Researcher: The target is the acyl carrier protein of Streptomyces anulatus: MSRTQHLRNMIEEQFLIEFDDELTERSDLFKAGVIDSFGYVQLLSSIEAEFSIQLKDEDFLKDILTSLESIDAFVAKKIAERGDR

The starting binder is a nanobody, numbered sequentially along its chain: EVQLVESGGGLVQPGGSLRLSCAASGFTFSDFGMSWVRQAPGKGLEWIGRIKSDGDSNYNPSLKSLVTISRDNSKNTLYLQMNSLRAEDTATYYCARDLVINFPPLGETLIWLRYWGQGTTVTVSS

Predicted complex (target, then binder):
């Protein structure tokens, strides 16, 4: 399972939604009502555990990740910084 | 490694007072706000209050008259002074380091208690 598909599944399972033609990878999950502030920190913490990465405080403070696309790019960057595939 | 260690708990009689301490290490203590939280046996978590790095404090309105939060940045120590203790104040008391996250898309702010101590137990019994 690709990283992108894994992240997609995590979001769909945690928030009980399904991505489709109207809720896409680029959709703003906050504006769509899918995720709130508490759900965001829970999601990032779950990603930390699932992908065995450590997020710093600033990772929660800087640019809020609003879409699957932005979350996927962020995780890819964190994995690359560890030197893992 | 962020570490928070509470101390000062114990048995106290109703009407008594107690001062809890929280020793902090592994981060620049003076840069962060800190919170106290408690959990009575069989109950959920109850936020007591917080103190900002500059010393400004905010309290749970239901506990405001009973508690005072202070900090000594030179000693990396957070304090909770409790007075006029009652049986319902029996709980495990935790200190936690605040992380304040702004969510512009929602127009809201989350105070997230990311790191917690293991707690110190206070028992108020006649």
């Amino acid at each position: 399972m690709s990283r992108t598909q894994h992240l997609r599944n995590m979001i769909e399972e945690q928030f009980l939604i399904e991505f489709d033609d109207e809720l896409t990878e680029r959709s703003d999950l906050f504006k769509a009502g899918v995720i709130d502030s508490f759900g965001y920190v829970q999601l990032l913490s779950s990603i930390e555990a699932e992908f065995s990465i450590q997020l710093k405080d600033e990772d929660f403070l800087k640019d809020i990740l609003t879409s699957l696309e932005s979350i996927d790019a962020f995780v890819a960057k964190k994995i690359a910084e560890r030197g893992d595939r | 490694e962020v570490q928070l260690v509470e101390s000062g708990g114990g048995l106290v009689q109703p009407g008594g007072s107690l001062r809890l301490s929280c020793a902090a290490s592994g981060f620049t203590f003076s840069d962060f706000g800190m919170s106290w939280v408690r959990q009575a046996p069989g109950k959920g978590l109850e936020w007591i209050g917080r103190i900002k790095s500059d010393g400004d404090s905010n309290y749970n309105p239901s506990l405001k008259s009973l508690v005072t939060i202070s900090r000594d940045n030179s000693k990396n120590t957070l304090y909770l002074q409790m007075n006029s203790l009652r049986a319902e104040d029996t709980a495990t008391y935790y200190c936690a380091r605040d992380l304040v996250i702004n969510f512009p898309p929602l127009g809201e702010t989350l105070i997230w208690l990311r790191y917690w101590g293991q707690g110190t137990t206070v028992t108020v019994s006649s």

Modeller: Every structure and effect described here comes from computational prediction, not measurement.

Researcher: Imagine a variant that differs from the starting binder only by I101P, F103P and Y115H, all in CDR3. How would its affinity compare?

Modeller: Its predicted affinity is far lower. Originally, I101 rests against the target's F60 and L61, F103 sits among its F30, S37, Y40 and I64, and Y115 grazes its D57. The variant has no reliable placement. The prolines may both remove hydrophobic contact and distort the loop, but the swaps' effects can't be separated.

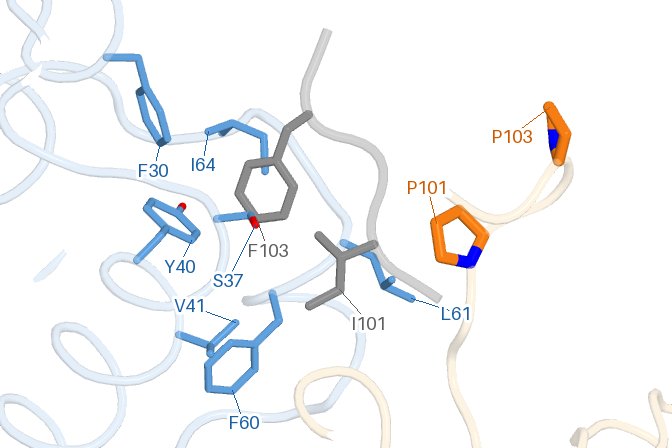
F103P and I101P are overlaid on the earlier pose near target F30, Y40, F60 and L61, with old side chains gray, new ones orange and target residues blue. Only one of the repeated predictions is pictured each time, with dashes for its possible hydrogen bonds; some don't hold up in repeat predictions, and the text doesn't count them.

Researcher: Would I regret ordering V100I, I101W and W112I in CDR3?

Modeller: Probably; predicted binding gets much worse. V100 only brushes the target's L61, but I101 and W112 both meet its F60, and W112 also covers its V41. No convincing complex emerges afterwards. Adding bulk at 101 while removing it at 112 may spoil the fit to this hydrophobic patch.

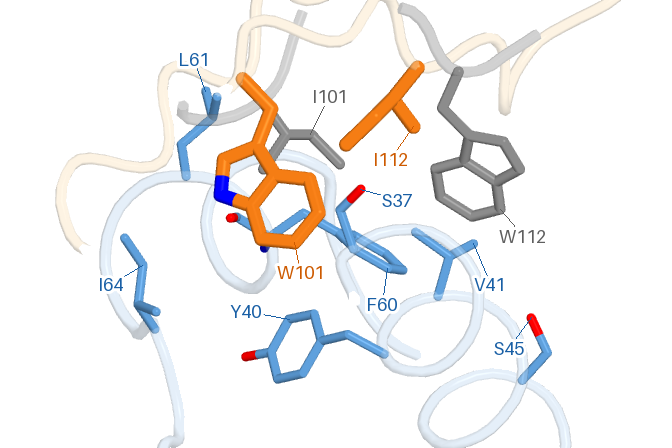
I101W and W112I appear with target V41, S45, F60 and L61.

Researcher: Do the CDR3 swaps I101L, P105D and R114A strengthen or weaken the complex?

Modeller: They are predicted to weaken it, leaving its arrangement uncertain. Alanine cannot make R114's salt bridges to target E48 and D57, aspartate puts charge where P105 meets target F30, and leucine reshapes a side chain beside target F60. Any of these could contribute.

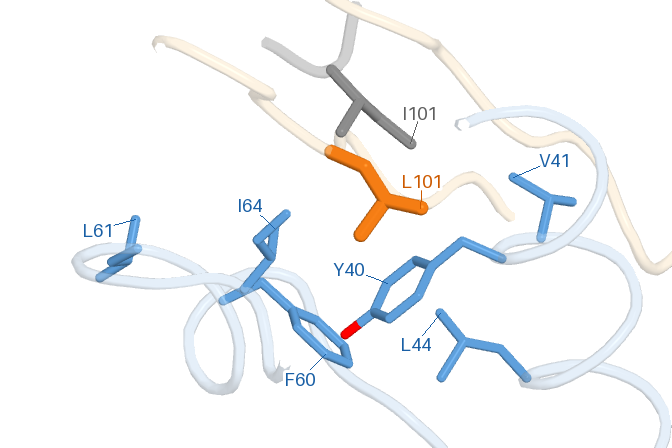
I101L is shown with target Y40, V41, F60 and L61.

Researcher: Is P105M alone likely to strengthen binding?

Modeller: Yes, the prediction improves. Methionine keeps this CDR3 position's contact with target F30 and also reaches target I64. A longer, flexible, nonpolar side chain plausibly covers more of that hydrophobic surface. This variant becomes the current lead.

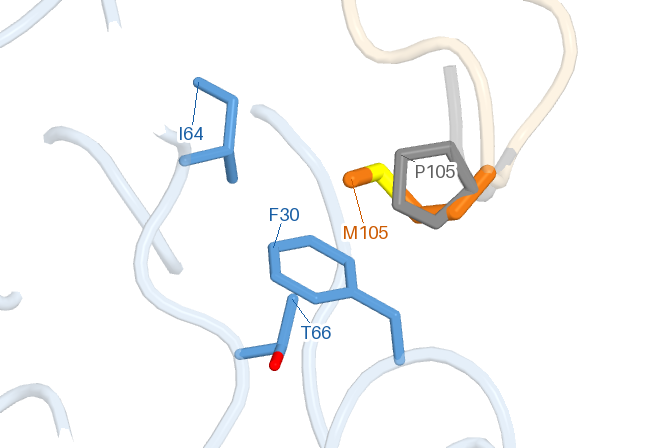
P105M is shown with target F30, I64 and T66.

Researcher: How would affinity compare if the current lead carried F103E in CDR3?

Modeller: It is expected to be far lower. The phenylalanine ring nestles among target F30, S37, Y40 and I64, whereas the glutamate variant finds no dependable position. Burying a charge in such nonpolar surroundings is probably costly.

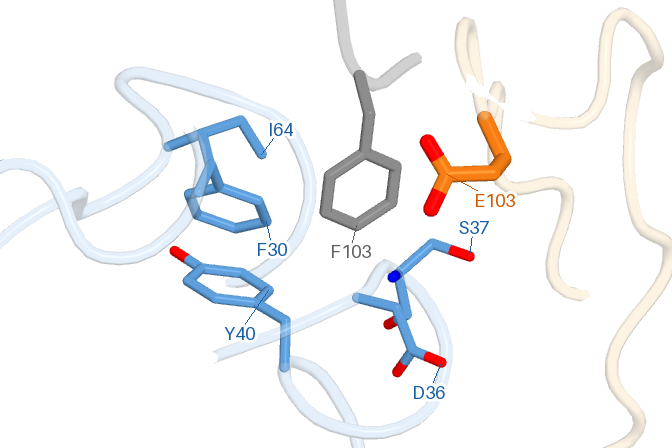
F103E is overlaid on the earlier pose beside target F30, S37, Y40 and I64.

Researcher: Would I regret ordering F32Y in CDR1 with D98E and W112Y in CDR3?

Modeller: No, predicted binding improves. Y112 retains tryptophan's contacts with target V41 and F60 and adds a hydrogen bond to target S45. Position 32 still only skims target D57, and 98 makes no lasting contact before or after. Elsewhere, the binder's Y115 gains a hydrogen bond to D57, while its R114 loses the salt bridge to that residue. Y112 is a tempting explanation, but it isn't isolated here. All three swaps join P105M in the current lead.

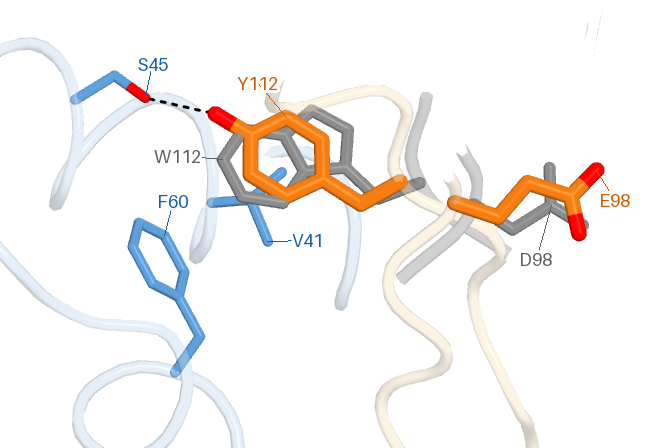
W112Y and D98E appear with target V41, S45 and F60.

Researcher: Does R114V, late in CDR3, strengthen or weaken the complex?

Modeller: It greatly weakens the modelled complex. Arginine forms a salt bridge with target E48, hydrogen bonds to the target's L55 backbone and lies against its F60. Valine lacks the reach, charge and side-chain donors, which may be why no clear binding mode remains.

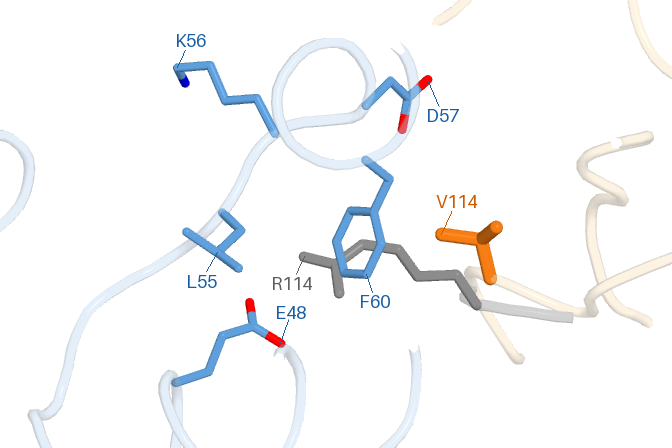
R114V is overlaid on the earlier pose near target E48, L55, D57 and F60.

Researcher: Is F103L likely to strengthen binding?

Modeller: No, it is predicted to weaken it sharply, and the binder can't be placed with confidence. Leucine is nonpolar too, so hydrophobicity alone seems insufficient. The site bordered by target F30, Y40 and I64 may need the size and flat face of a ring.

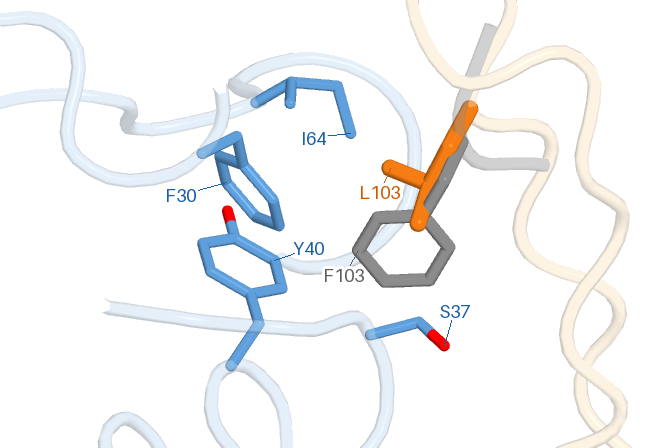
F103L is shown among target F30, S37, Y40 and I64.

Researcher: Suppose the only change from the current lead is Y112L. How does affinity compare?

Modeller: Computed affinity is far lower. Leucine still touches target V41 and F60 but cannot hydrogen bond to target S45. Losing the hydroxyl, the aromatic shape or both could account for the drop.

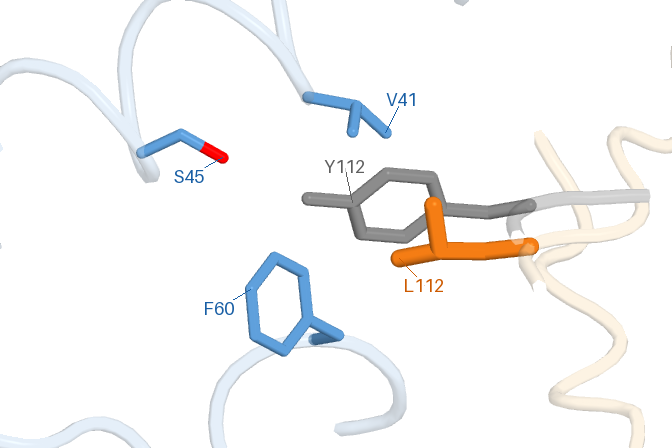
Y112L appears beside target V41, S45 and F60.

Researcher: Is Y112V something I'd regret ordering?

Modeller: Probably; predicted binding gets worse. Valine stays against the target's V41 but loses its F60 and S45, presumably for lack of reach. The penalty is nevertheless smaller than leucine's, which the contacts don't explain.

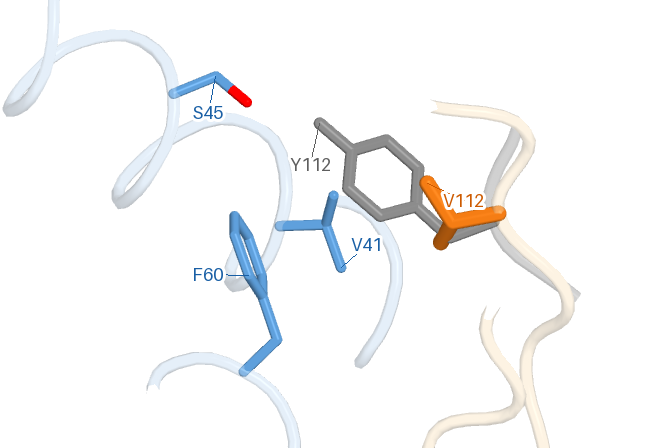
Y112V appears beside target V41, S45 and F60.

Researcher: Does L99I in CDR3 strengthen or weaken the complex?

Modeller: Neither, according to the prediction. Leucine contacts target D57, F60 and L61, while isoleucine keeps only F60. The contacts it gives up apparently contribute little. The current lead retains L99.

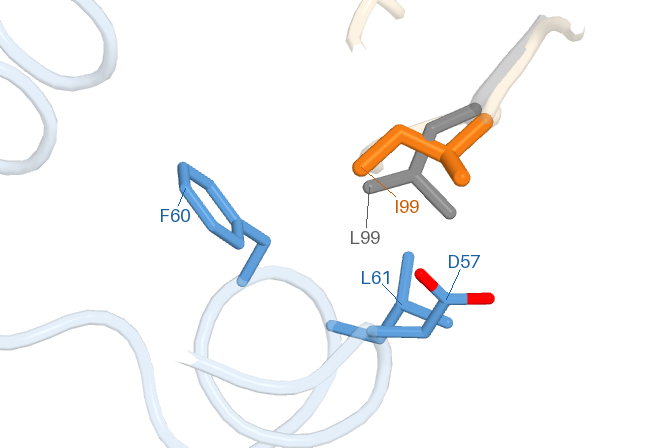
L99I is shown with target D57, F60 and L61.

Researcher: Are R97S, L106F and Y115F, all in CDR3, likely to strengthen binding?

Modeller: No, expected binding is much weaker. Target D57 loses its salt bridge from R97 and its hydrogen bond from Y115. Position 106 keeps target F30 and D36 but leaves S37. The binder's Y32 gains a hydrogen bond to D57 and its R114 a salt bridge, apparently without compensating. The rearrangement around that acid may matter, though no single swap can be blamed.

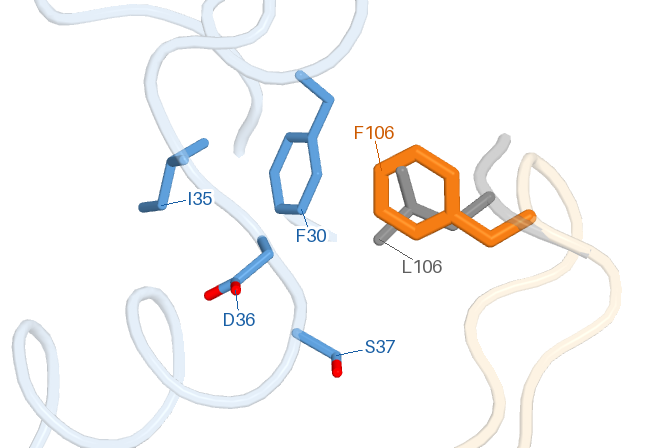
L106F is shown with target F30, I35, D36 and S37.

Researcher: Picture the current lead with Y32M in CDR1, plus L110V and Y115L in CDR3. How would affinity compare?

Modeller: It is predicted to be lower. L110 lies across target S37 and V41, while the shorter valine just grazes S37. Neither M32 nor L115 holds a steady contact, so Y115's hydrogen bond to target D57 disappears. The cost could come from lost packing, lost polar contact or both.

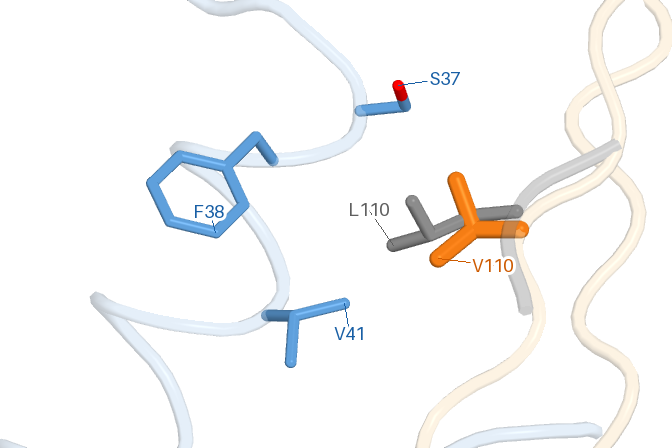
L110V appears with target S37, F38 and V41.

Researcher: Would I regret ordering F103N?

Modeller: Probably; modelled binding gets much worse, with no trustworthy arrangement of the complex. Asparagine is small and polar, a poor substitute against target F30, Y40 and I64. Charged, aliphatic and neutral polar replacements all fare badly, pointing to the missing ring as the shared cause.

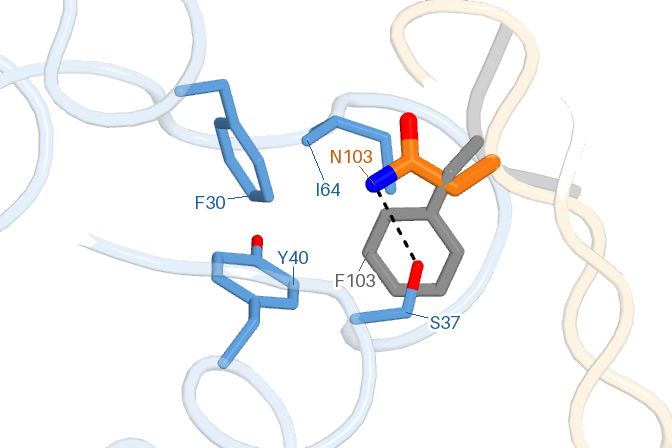
F103N is shown among target F30, S37, Y40 and I64.

Researcher: Do E108Y, L110S and Y115K in CDR3 strengthen or weaken the complex?

Modeller: They weaken it greatly in the prediction, and its geometry becomes uncertain. In the current lead, E108 only brushes target S37, L110 covers target S37 and V41, and Y115 hydrogen bonds to target D57. Serine gives up nonpolar surface, and although lysine could in principle pair with D57, it doesn't rescue this combination.

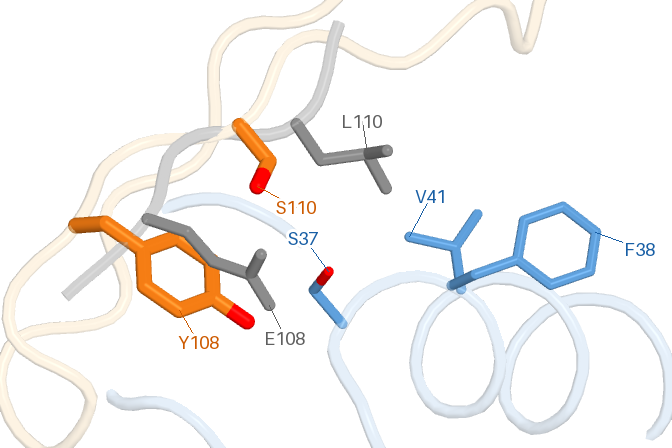
L110S and E108Y appear with target S37, F38 and V41.

Researcher: Is combining I101F, Y112F and R114A likely to strengthen binding?

Modeller: No, predicted binding falls steeply. All three original side chains meet target F60, and the variant has no settled placement. F112 lacks the hydroxyl for target S45, A114 lacks the charge for target E48, and F101 might crowd its neighbours. Their separate costs are unknown.

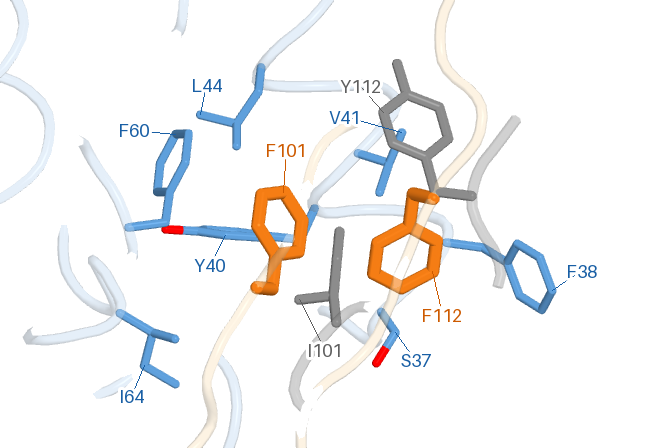
I101F and Y112F are shown with target Y40, V41, F60 and I64.

Researcher: With R114I as the only swap, how would affinity compare?

Modeller: It is computed to be far lower. Isoleucine lies against target L55, K56 and F60 and makes a backbone hydrogen bond to target Q54, but the salt bridge to E48 and hydrogen bond to L55 are gone. The binder's Y115 also shifts its hydrogen bond to the backbone of target D57. As with valine, a nonpolar side chain seems unable to replace arginine's polar interactions.

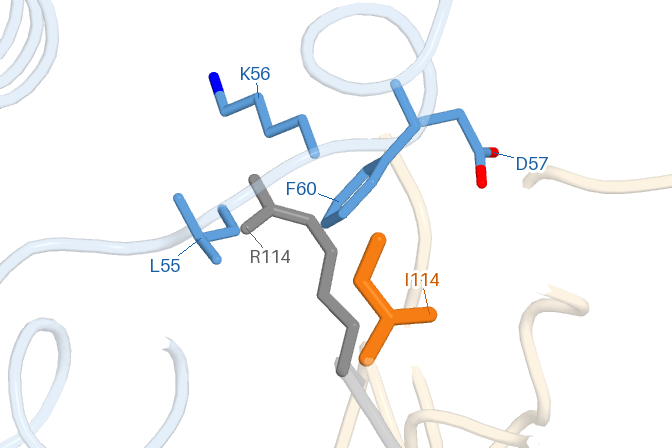
R114I is shown with the old binder overlaid on the new pose, near target L55, K56, D57 and F60.

Researcher: Is L106N in CDR3 a swap I'd regret ordering?

Modeller: Not really; predicted binding is about the same. Leucine contacts target F30, D36 and S37, whereas asparagine merely skims F30. Meanwhile, the binder's E108 settles against S37 and hydrogen bonds to its backbone, perhaps offsetting the loss. The current lead keeps L106.

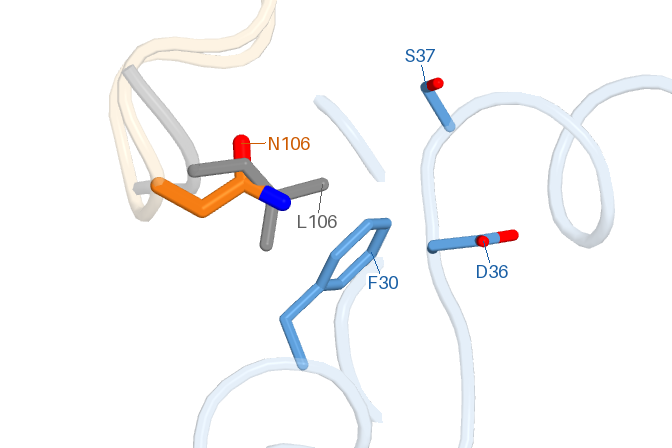
L106N appears with target F30, D36 and S37.

Researcher: Which design comes out best overall?

Modeller: The one carrying F32Y, D98E, P105M and W112Y. Its predicted binding is far better than the starting binder's, with moderate confidence in the modelled interface. Its sequence is: EVQLVESGGGLVQPGGSLRLSCAASGFTFSDYGMSWVRQAPGKGLEWIGRIKSDGDSNYNPSLKSLVTISRDNSKNTLYLQMNSLRAEDTATYYCARELVINFPMLGETLIYLRYWGQGTTVTVSS

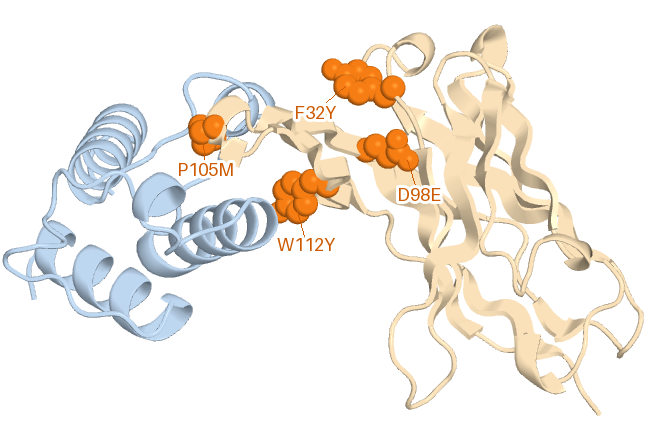
The whole final complex is shown with the target pale blue, the binder pale orange and side chains that differ from the start as orange spheres.

Researcher: What does this target want from a binder?

Modeller: The predictions favor a CDR3 that covers the target's hydrophobic surface and pairs with the polar groups around it. Single swaps give the clearest support for phenylalanine at 103, against target F30, Y40 and I64; methionine at 105, reaching target F30 and I64; tyrosine at 112, covering target V41 and F60 while hydrogen bonding to S45; and arginine at 114, engaging target E48 and the L55 backbone.

They also lean toward keeping the binder's nonpolar I101 and L110, and its R97 and Y115 as partners for target D57, though that evidence comes only from combined swaps. Binder positions 99 and 106 look more forgiving, accepting isoleucine and asparagine respectively.

The changes to avoid, on these predictions, are removing the ring at 103 and putting aliphatic side chains at 112 or 114. At those positions, hydrophobicity appears to be no substitute for matching shape, hydrogen bonding and charge.